Client: The target is the sulfurtransferase TusA from Pseudomonadota: MTDSSQIMLNPALLSDDAFCQDWGLFRSGEHNNLNINAQIEHYVDGKGLACPMPLLKLKMALKKTALGHAVYVTATDPNSKRDIAAFCQHAGYTLVQHTSITPSENTTDTIFHSIITKNC

The starting nanobody, numbered sequentially, is: QVQLQESGGGLVQAGGSLRLSCAASGSDFIAVLMGWYRQAPGKQRELLASITRSGRANYADSVKDRFTISRDNAKNTVYLQINSLKPEDTAVYYCNSLVRLSSVYLESYWGQGTQVTVSS

The predicted pose of the binder on its target:
């Protein structure tokens, strides 16, 4: 049995349908020892955008994000997953990533979920 | 603390229809997102459809012409109308909901599932 941590959210995000659908996919997946001890303050919908646009939007959101709060980013470009991970490693930000797959008739749409905590 | 109960499954001939229901119950909660998944023997569980509290629906490509999701917010109930059923639709159908338990906390809950069996 995995103890689920309560993840605090900026209430304004609950009215964003894209956030709700992406977050629902993230939360429906299997997460071992998910430890996000930070409020999700901003959401970046990077689905359908090519590298480097999701990373650039993440950087802009992080400028507005309070110390100790987090940004949630979704993307579909595998290069963006790698770019976000490299950025967080260099900057010293805590990163949690999860990959979800949405079925389609002829393709599988993969969504990369990233939660970045501005902890420095 | 929130319970989801599916109903409406059963045995049906190919070409037939079923309407699945899922009711969420508990105290002091809001179902922000409700959705339907299925899992056939030997396959991964797949998202079929989801619907936000505002009524925005999302569908997997494989079912978008045959399945319709709807919800009744007053009853905390989500429905899946499944038409033109094929033997490959045979699976256990699961309800999931992303649920708000307080002003800032969301949790994901699963139902126990209802079997749909489509005979040729």
């Amino acid at each position: 049995m995995t103890d689920s941590s309560q993840i605090m959210l900026n209430p304004a995000l609950l009215s964003d349908d894209a956030f709700c659908q992406d977050w629902g996919l993230f939360r429906s997946g299997e997460h071992n020892n998910l430890n996000i001890n930070a409020q999700i303050e901003h959401y970046v919908d990077g689905k359908g955008l090519a590298c480097p646009m999701p990373l650039l939007k993440l950087k802009m959101a992080l400028k507005k994000t309070a110390l100790g709060h987090a940004v949630y980013v979704t993307a579909t470009d595998p290069n963006s997953k790698r770019d976000i991970a490299a950025f967080c490693q260099h900057a010293g930000y805590t990163l949690v990533q999860h990959t979800s797959i949405t079925p389609s008739e002829n393709t599988t749409d993969t969504i990369f979920h990233s939660i970045i905590t501005k902890n420095c | 603390q929130v319970q989801l109960q599916e109903s409406g499954g059963g045995l049906v001939q190919a070409g037939g229809s079923l309407r699945l229901s899922c009711a969420a119950s508990g105290s002091d909660f809001i179902a922000v997102l409700m959705g339907w998944y299925r899992q056939a023997p030997g396959k991964q569980r797949e998202l079929l459809a989801s619907i936000t509290r505002s009524g925005r629906a999302n569908y997997a490509d494989s079912v978008k012409d045959r399945f319709t999701i709807s919800r009744d917010n007053a009853k905390n109930t989500v429905y899946l109308q499944i038409n033109s059923l094929k033997p490959e639709d045979t699976a256990v159908y699961y309800c999931n909901s992303l649920v708000r338990l307080s002003s800032v906390y969301l949790e994901s809950y699963w139902g126990q599932g209802t079997q749909v069996t489509v005979s040729s």

Consultant: Every structure here, and every gain, loss or tie, is computed rather than measured.

Client: The first trial changes the binder's CDR2: serine 50 to glutamine, threonine 52 to tyrosine and arginine 56 to leucine. What happens?

Consultant: Predicted affinity is lower, with no reliable binding mode. In the starting design, our baseline, Thr52 hydrogen-bonds to the target's Asp17 and Arg56 forms a salt bridge with it, while Ser50 only grazes target Gln21. Disturbing that polar cluster may be the cost.

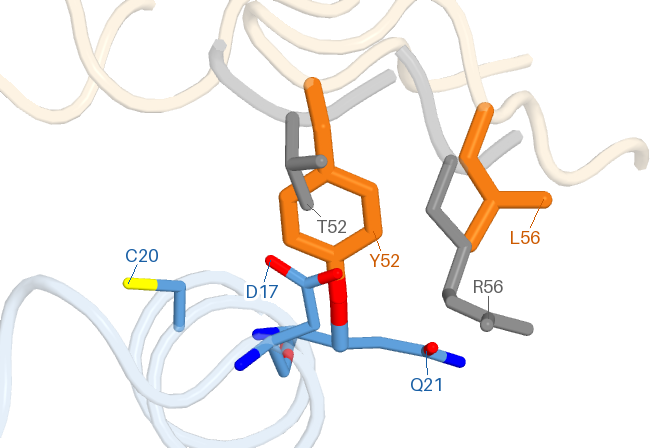
Threonine 52 to tyrosine and arginine 56 to leucine near Asp17, Cys20 and Gln21, with old side chains gray, new ones orange and target residues blue. Each close-up shows one of several predicted models, with close polar atoms joined by dashes; a bond that most other predictions lack is treated as absent in the text.

Client: What about leucine 98 to serine with tyrosine 105 to glutamine, in CDR3?

Consultant: The pair lowers predicted affinity and leaves the placement uncertain. Leu98 rests against the target's Trp23 and Arg27, and Tyr105 covers its Gln6, Ile7 and Met8. Smaller, polar replacements probably bury less surface.

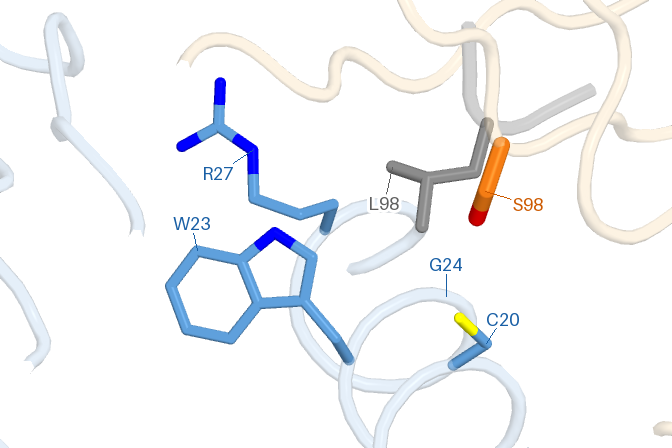
Leucine 98 to serine, with target Cys20, Trp23, Gly24 and Arg27.

Client: And threonine 52 to tyrosine with asparagine 96 to tyrosine?

Consultant: Again predicted affinity is lower, without a dependable pose. Asn96 hardly reaches target Ser28, whereas Thr52 fits against target Asp17 and Gln21. A ring may crowd that spot, though either mutation could be responsible.

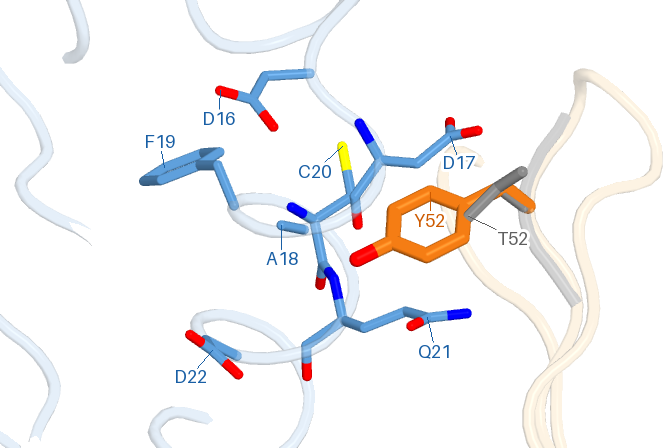
Threonine 52 to tyrosine, overlaid on the baseline pose, beside target Asp16 through Asp22.

Client: Suppose we change leucine 33 to isoleucine, alanine 57 to threonine and leucine 98 to glutamate?

Consultant: That gives lower predicted affinity and no trustworthy complex. Leu33, in CDR1, leans on target Gln21, which Ala57 merely brushes. Burying glutamate's charge beside target Trp23 could be costly, but its effect isn't isolated.

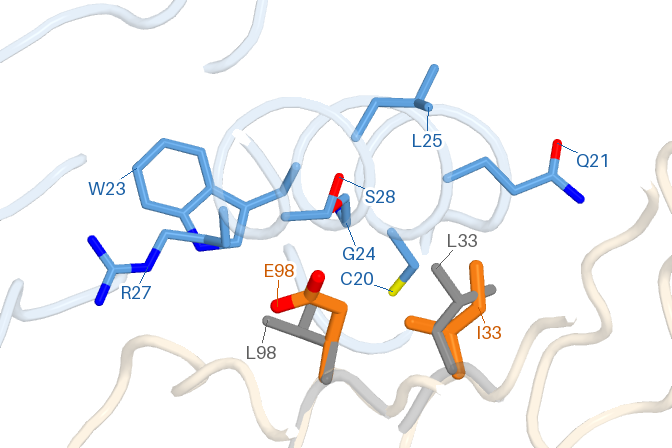
Leucine 98 to glutamate and leucine 33 to isoleucine, overlaid on the baseline pose, near target Cys20, Gln21, Trp23 and Arg27.

Client: How does valine 32 to proline fare in CDR1?

Consultant: Predicted affinity is about the same, so the baseline stays. Valine touches target Cys20, and proline meets target Leu14 instead, apparently an even nonpolar trade. The binder's Leu106 also gains a backbone hydrogen bond to target Ile7 and contact with Trp23, without evident benefit.

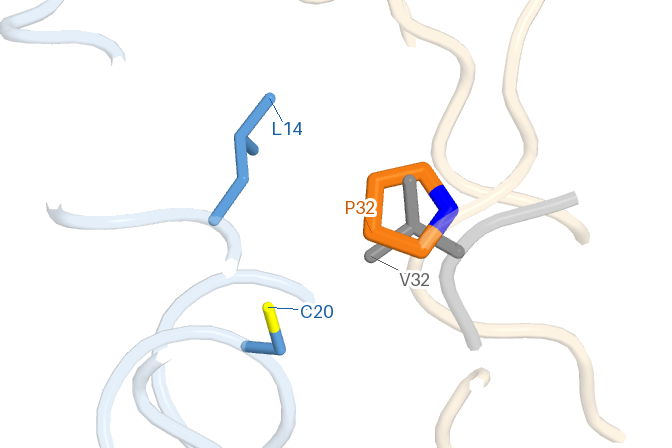
Valine 32 to proline, with target Leu14 and Cys20.

Client: And valine 104 to lysine, in CDR3?

Consultant: It leaves predicted affinity essentially unchanged and isn't kept. Valine touches target Met8 and pairs its backbone with Leu9, while lysine only skims that stretch. Gains elsewhere may compensate: binder Asn58 hydrogen-bonds to target Gln21, and framework Leu47 and Ala60 replace Glu46 against target Pro103.

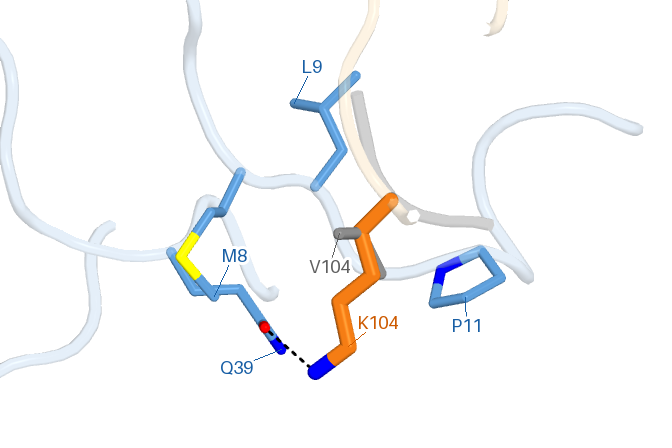
Valine 104 to lysine, with target Met8, Leu9, Pro11 and Gln39.

Client: What comes of serine 54 to lysine with asparagine 58 to serine?

Consultant: Predicted affinity holds level, and neither is adopted. Ser54's hydrogen bond to target Asp17 gives way to one from lysine to the backbone of target Ser15, plausibly a fair exchange. Position 58 stays at the fringe of target Gln21.

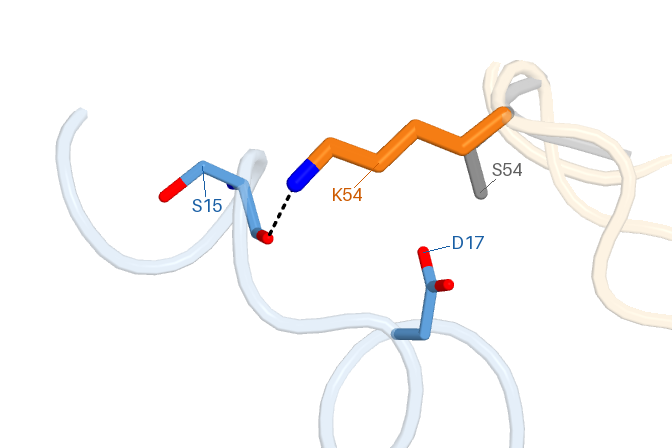
Serine 54 to lysine, with target Ser15 and Asp17.

Client: Now threonine 52 to aspartate, leucine 98 to phenylalanine and leucine 106 to isoleucine?

Consultant: Predicted affinity comes out lower, and the docking is unresolved. Aspartate would put a negative charge beside target Asp17, where threonine makes a hydrogen bond. The other mutations reshape nonpolar contacts, Leu98's with target Trp23 and Leu106's with Leu9 and Leu14, so any could contribute.

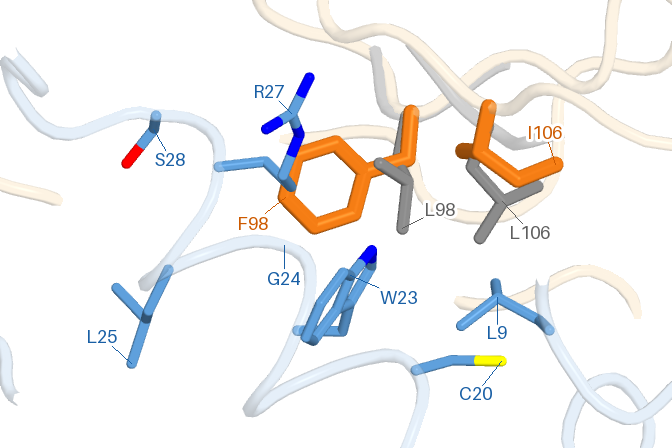
Leucine 106 to isoleucine and leucine 98 to phenylalanine, overlaid on the baseline pose, near target Leu9, Cys20, Trp23 and Arg27.

Client: What about serine 54 to lysine, asparagine 96 to lysine and serine 108 to tyrosine?

Consultant: Lower predicted affinity results, with no clear pose. Lys54 was tolerated earlier, which casts suspicion on the others. Ser108 lies against target Arg27 and Asn96 near Ser28, so tyrosine might crowd that helix, or Lys96 might repel the arginine.

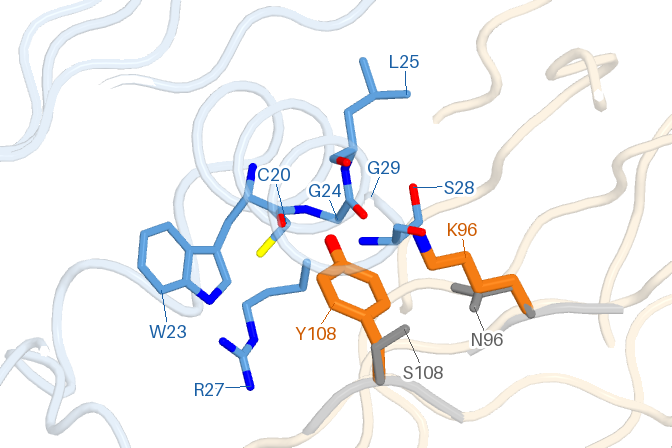
Serine 108 to tyrosine and asparagine 96 to lysine, overlaid on the baseline pose, near target Trp23, Arg27 and Ser28.

Client: And leucine 98 to proline, tyrosine 105 to histidine and glutamate 107 to tyrosine?

Consultant: Predicted affinity is lower, and no convincing arrangement emerges. Glu107 can no longer form its salt bridge with target Arg27, and histidine offers the target's Gln6 to Met8 strand a smaller ring. Proline could also distort the backbone near target Trp23.

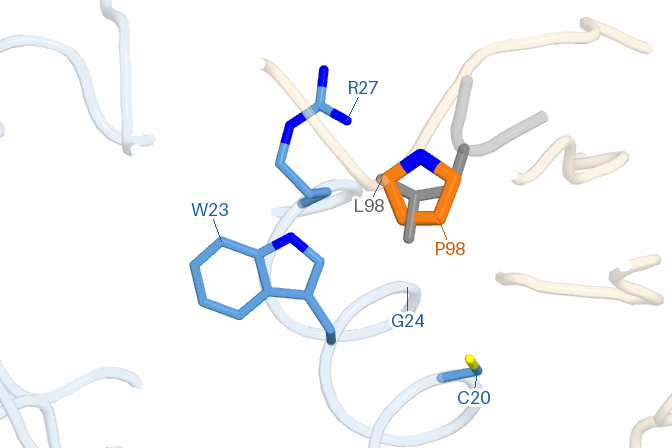
Leucine 98 to proline, with target Cys20, Trp23, Gly24 and Arg27.

Client: What does arginine 56 to lysine do?

Consultant: Predicted affinity is higher, making this the new baseline. Lysine keeps a positive charge against target Asp17, but arginine's salt bridge and the backbone hydrogen bond to target Gln21 are gone. The contacts don't explain the gain.

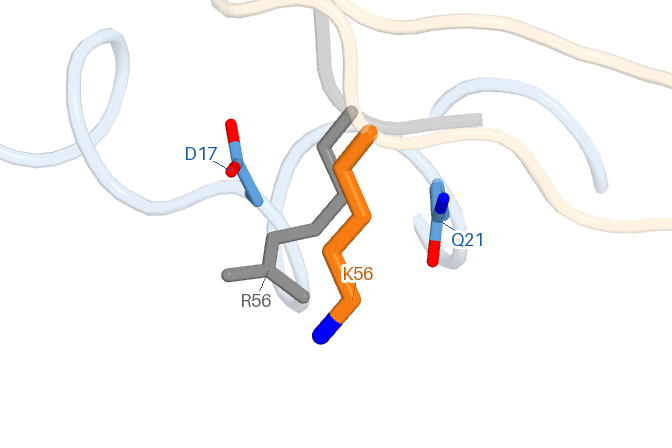
Arginine 56 to lysine, with target Asp17 and Gln21.

Client: How about threonine 52 to histidine, serine 103 to tryptophan and serine 108 to aspartate?

Consultant: Predicted affinity is far lower, with no settled binding mode. Histidine may not reproduce threonine's fit at target Asp17, and tryptophan adds bulk where serine just brushes target Leu9 and Pro11. Aspartate could suit Ser108's neighbour, target Arg27, but can't be judged separately here.

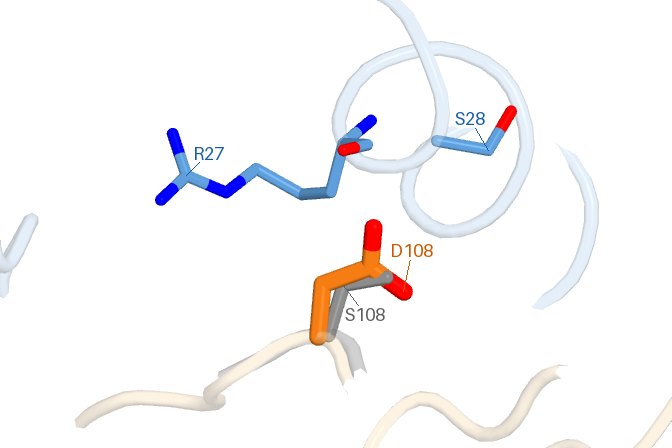
Serine 108 to aspartate, overlaid on the baseline pose, with target Arg27 and Ser28.

Client: And alanine 57 to isoleucine, in CDR2?

Consultant: This raises predicted affinity and joins the baseline. Both side chains make only glancing contact with target Gln21, so the interface offers no clear reason. Isoleucine might steady the binder's own structure.

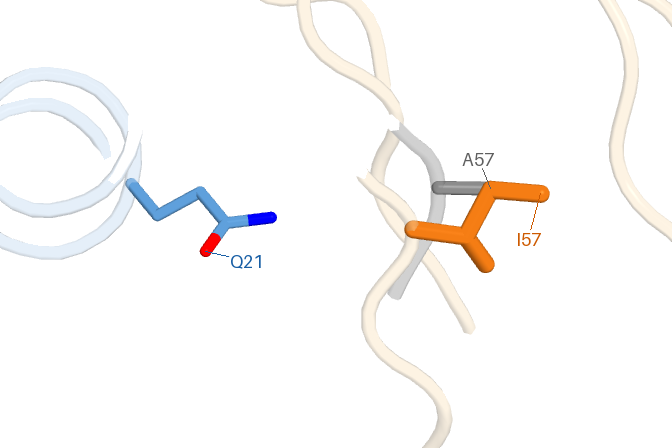
Alanine 57 to isoleucine, with target Gln21.

Client: What follows from valine 32 to proline, valine 104 to asparagine and glutamate 107 to glutamine?

Consultant: Predicted affinity is higher, and all three carry forward. Pro32 again trades target Cys20 for Leu14, while binder Leu33 and Leu98 pick up Cys20. Asn104 preserves the backbone bond to target Leu9 and contact with Pro11. Glu107 by now hydrogen-bonds to target Gln6, and glutamine keeps that bond while nestling closer. Binder Leu106 adds a backbone bond to target Ile7. Better strand pairing may help, though proline alone produced that bond earlier without a gain.

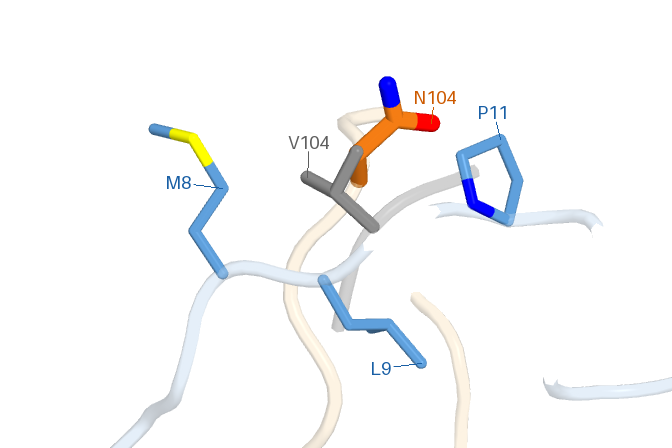
Valine 104 to asparagine, with target Met8, Leu9 and Pro11.

Client: What about leucine 33 to isoleucine by itself?

Consultant: Predicted affinity is much lower, and the pose becomes unreliable. Leu33 sits against target Cys20 and Gln21. Isoleucine is the same size but branches nearer the backbone, so shape seems to matter here beyond hydrophobicity.

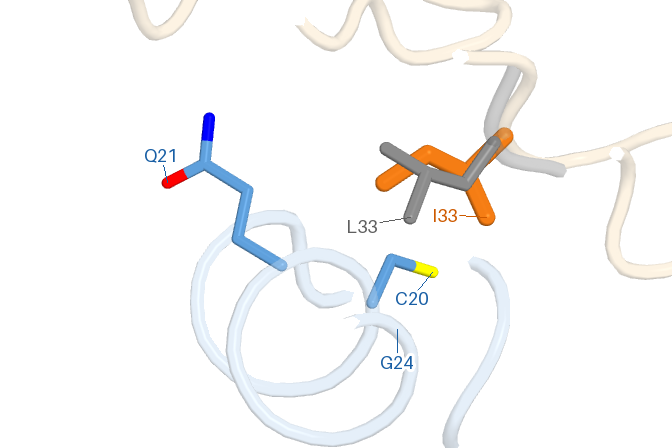
Leucine 33 to isoleucine, with target Cys20, Gln21 and Gly24.

Client: And threonine 52 to serine?

Consultant: It sends predicted affinity far lower, leaving no credible pose. Serine retains the hydroxyl that could bond to target Asp17 but lacks threonine's methyl group. That group may fill space by target Gln21 or orient the hydroxyl. A need for this exact fit would also accord with the tyrosine, aspartate and histidine trials.

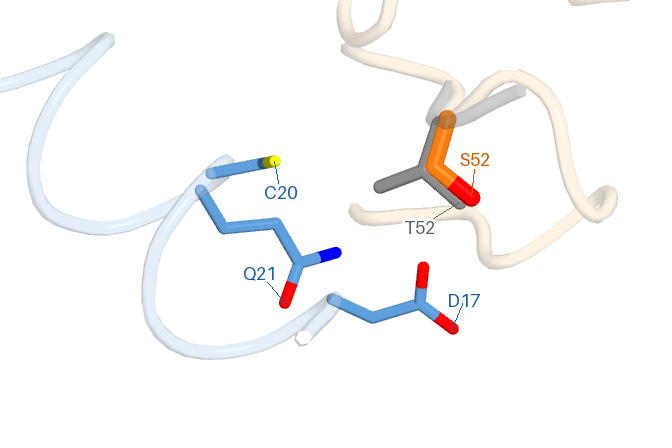
Threonine 52 to serine, overlaid on the baseline pose, with target Asp17, Cys20 and Gln21.

Client: What happens with asparagine 58 to leucine, tyrosine 105 to isoleucine and serine 108 to aspartate?

Consultant: The combination has higher predicted affinity and becomes the baseline. Ser108 had drifted to the edge of target Arg27, and aspartate forms a salt bridge with it, a plausible but unisolated contributor. Leu58 lightly touches target Gln21 and now Pro103. Ile105 keeps only target Gln6 among tyrosine's partners, while binder Leu106 settles against Ile7. Binder Asn104 loses contact with target Pro11.

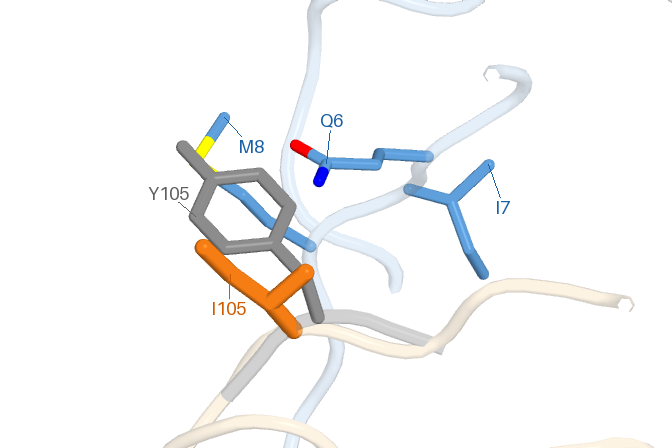
Tyrosine 105 to isoleucine, with target Gln6, Ile7 and Met8.

Client: And leucine 33 to isoleucine, lysine 56 to glutamine and serine 103 to alanine?

Consultant: Predicted affinity is far lower, with the placement in doubt. Ile33 alone was already damaging, so disruption at target Cys20 and Gln21 could suffice. Glutamine also removes a positive charge beside target Asp17, whereas Ser103 scarcely reaches target Pro11.

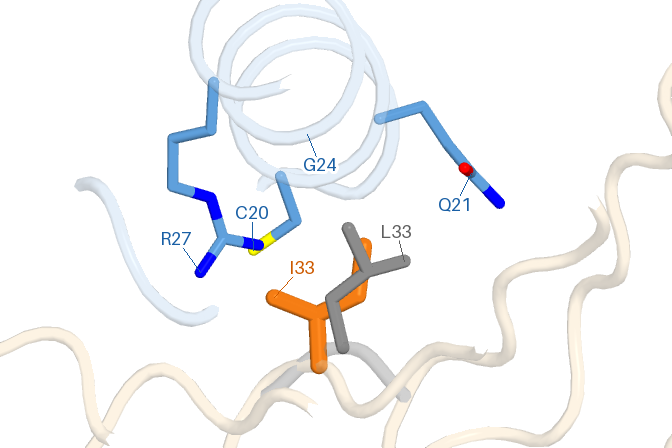
Leucine 33 to isoleucine, with target Cys20, Gln21, Gly24 and Arg27.

Client: How about aspartate 28 to threonine with serine 103 to glycine?

Consultant: Together they give higher predicted affinity, and both are kept. Position 28, in CDR1, has no lasting target contact either way, and position 103 still only grazes target Pro11. The effect may be indirect, perhaps through glycine's flexibility: binder Asn104 regains Pro11, and binder Arg53 hydrogen-bonds to the backbone of target Leu14.

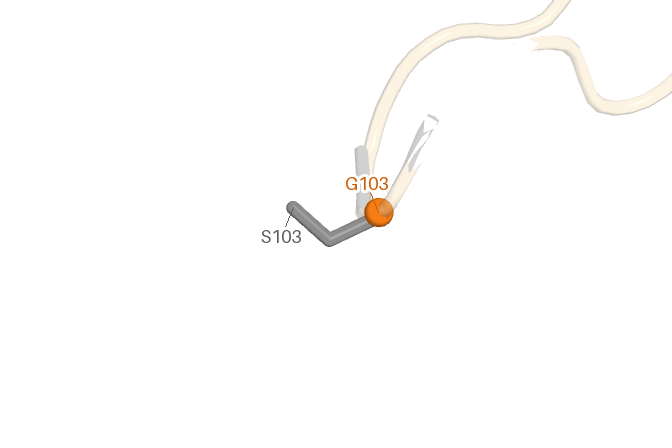
Serine 103 to glycine, with no target residue near enough to draw.

Client: Which design is best overall?

Consultant: That latest baseline, with a confidently modelled interface and far higher predicted affinity than the start. It carries Thr28, Pro32, Lys56, Ile57, Leu58, Gly103, Asn104, Ile105, Gln107 and Asp108.

Its sequence is: QVQLQESGGGLVQAGGSLRLSCAASGSTFIAPLMGWYRQAPGKQRELLASITRSGKILYADSVKDRFTISRDNAKNTVYLQINSLKPEDTAVYYCNSLVRLSGNILQDYWGQGTQVTVSS

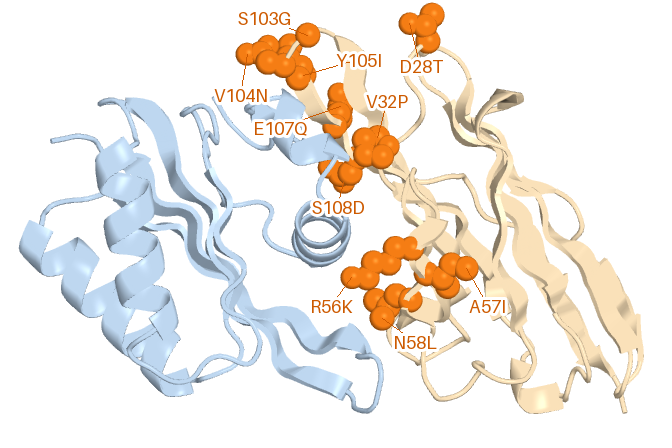
The final complex, with the target pale blue, the binder pale orange and side chains that differ from the start as orange spheres.

Client: So what does this target want from a binder?

Consultant: Along the target's Asp17 to Ser28 helix, the predictions favor precise shapes: Thr52 at Asp17 and Gln21, and Leu33 at Cys20 and Gln21. Hydrogen-bond donors at 53 and 54 and lysine at 56 suit the area around target Asp17. Nonpolar Leu98 covers target Cys20, Trp23 and Gly24, acidic Asp108 pairs with Arg27, and framework Tyr37 and Trp110 meet Ser28.

At the target's N-terminal stretch, they favor CDR3 backbone pairing, Asn104 with Leu9 and Leu106 with Ile7. Leu106 also supplies a hydrophobic side chain for target Leu14 and Trp23, and Gln107 adds hydrogen bonds to Ser5 and Gln6. Positions 32, 54, 58 and 104 appear more forgiving.

The predictions argue most directly against isoleucine at 33 and serine at 52, conservative though both look. Other replacements at 52, and any at 96 or 98, also seem best avoided, although those were tried only alongside other mutations.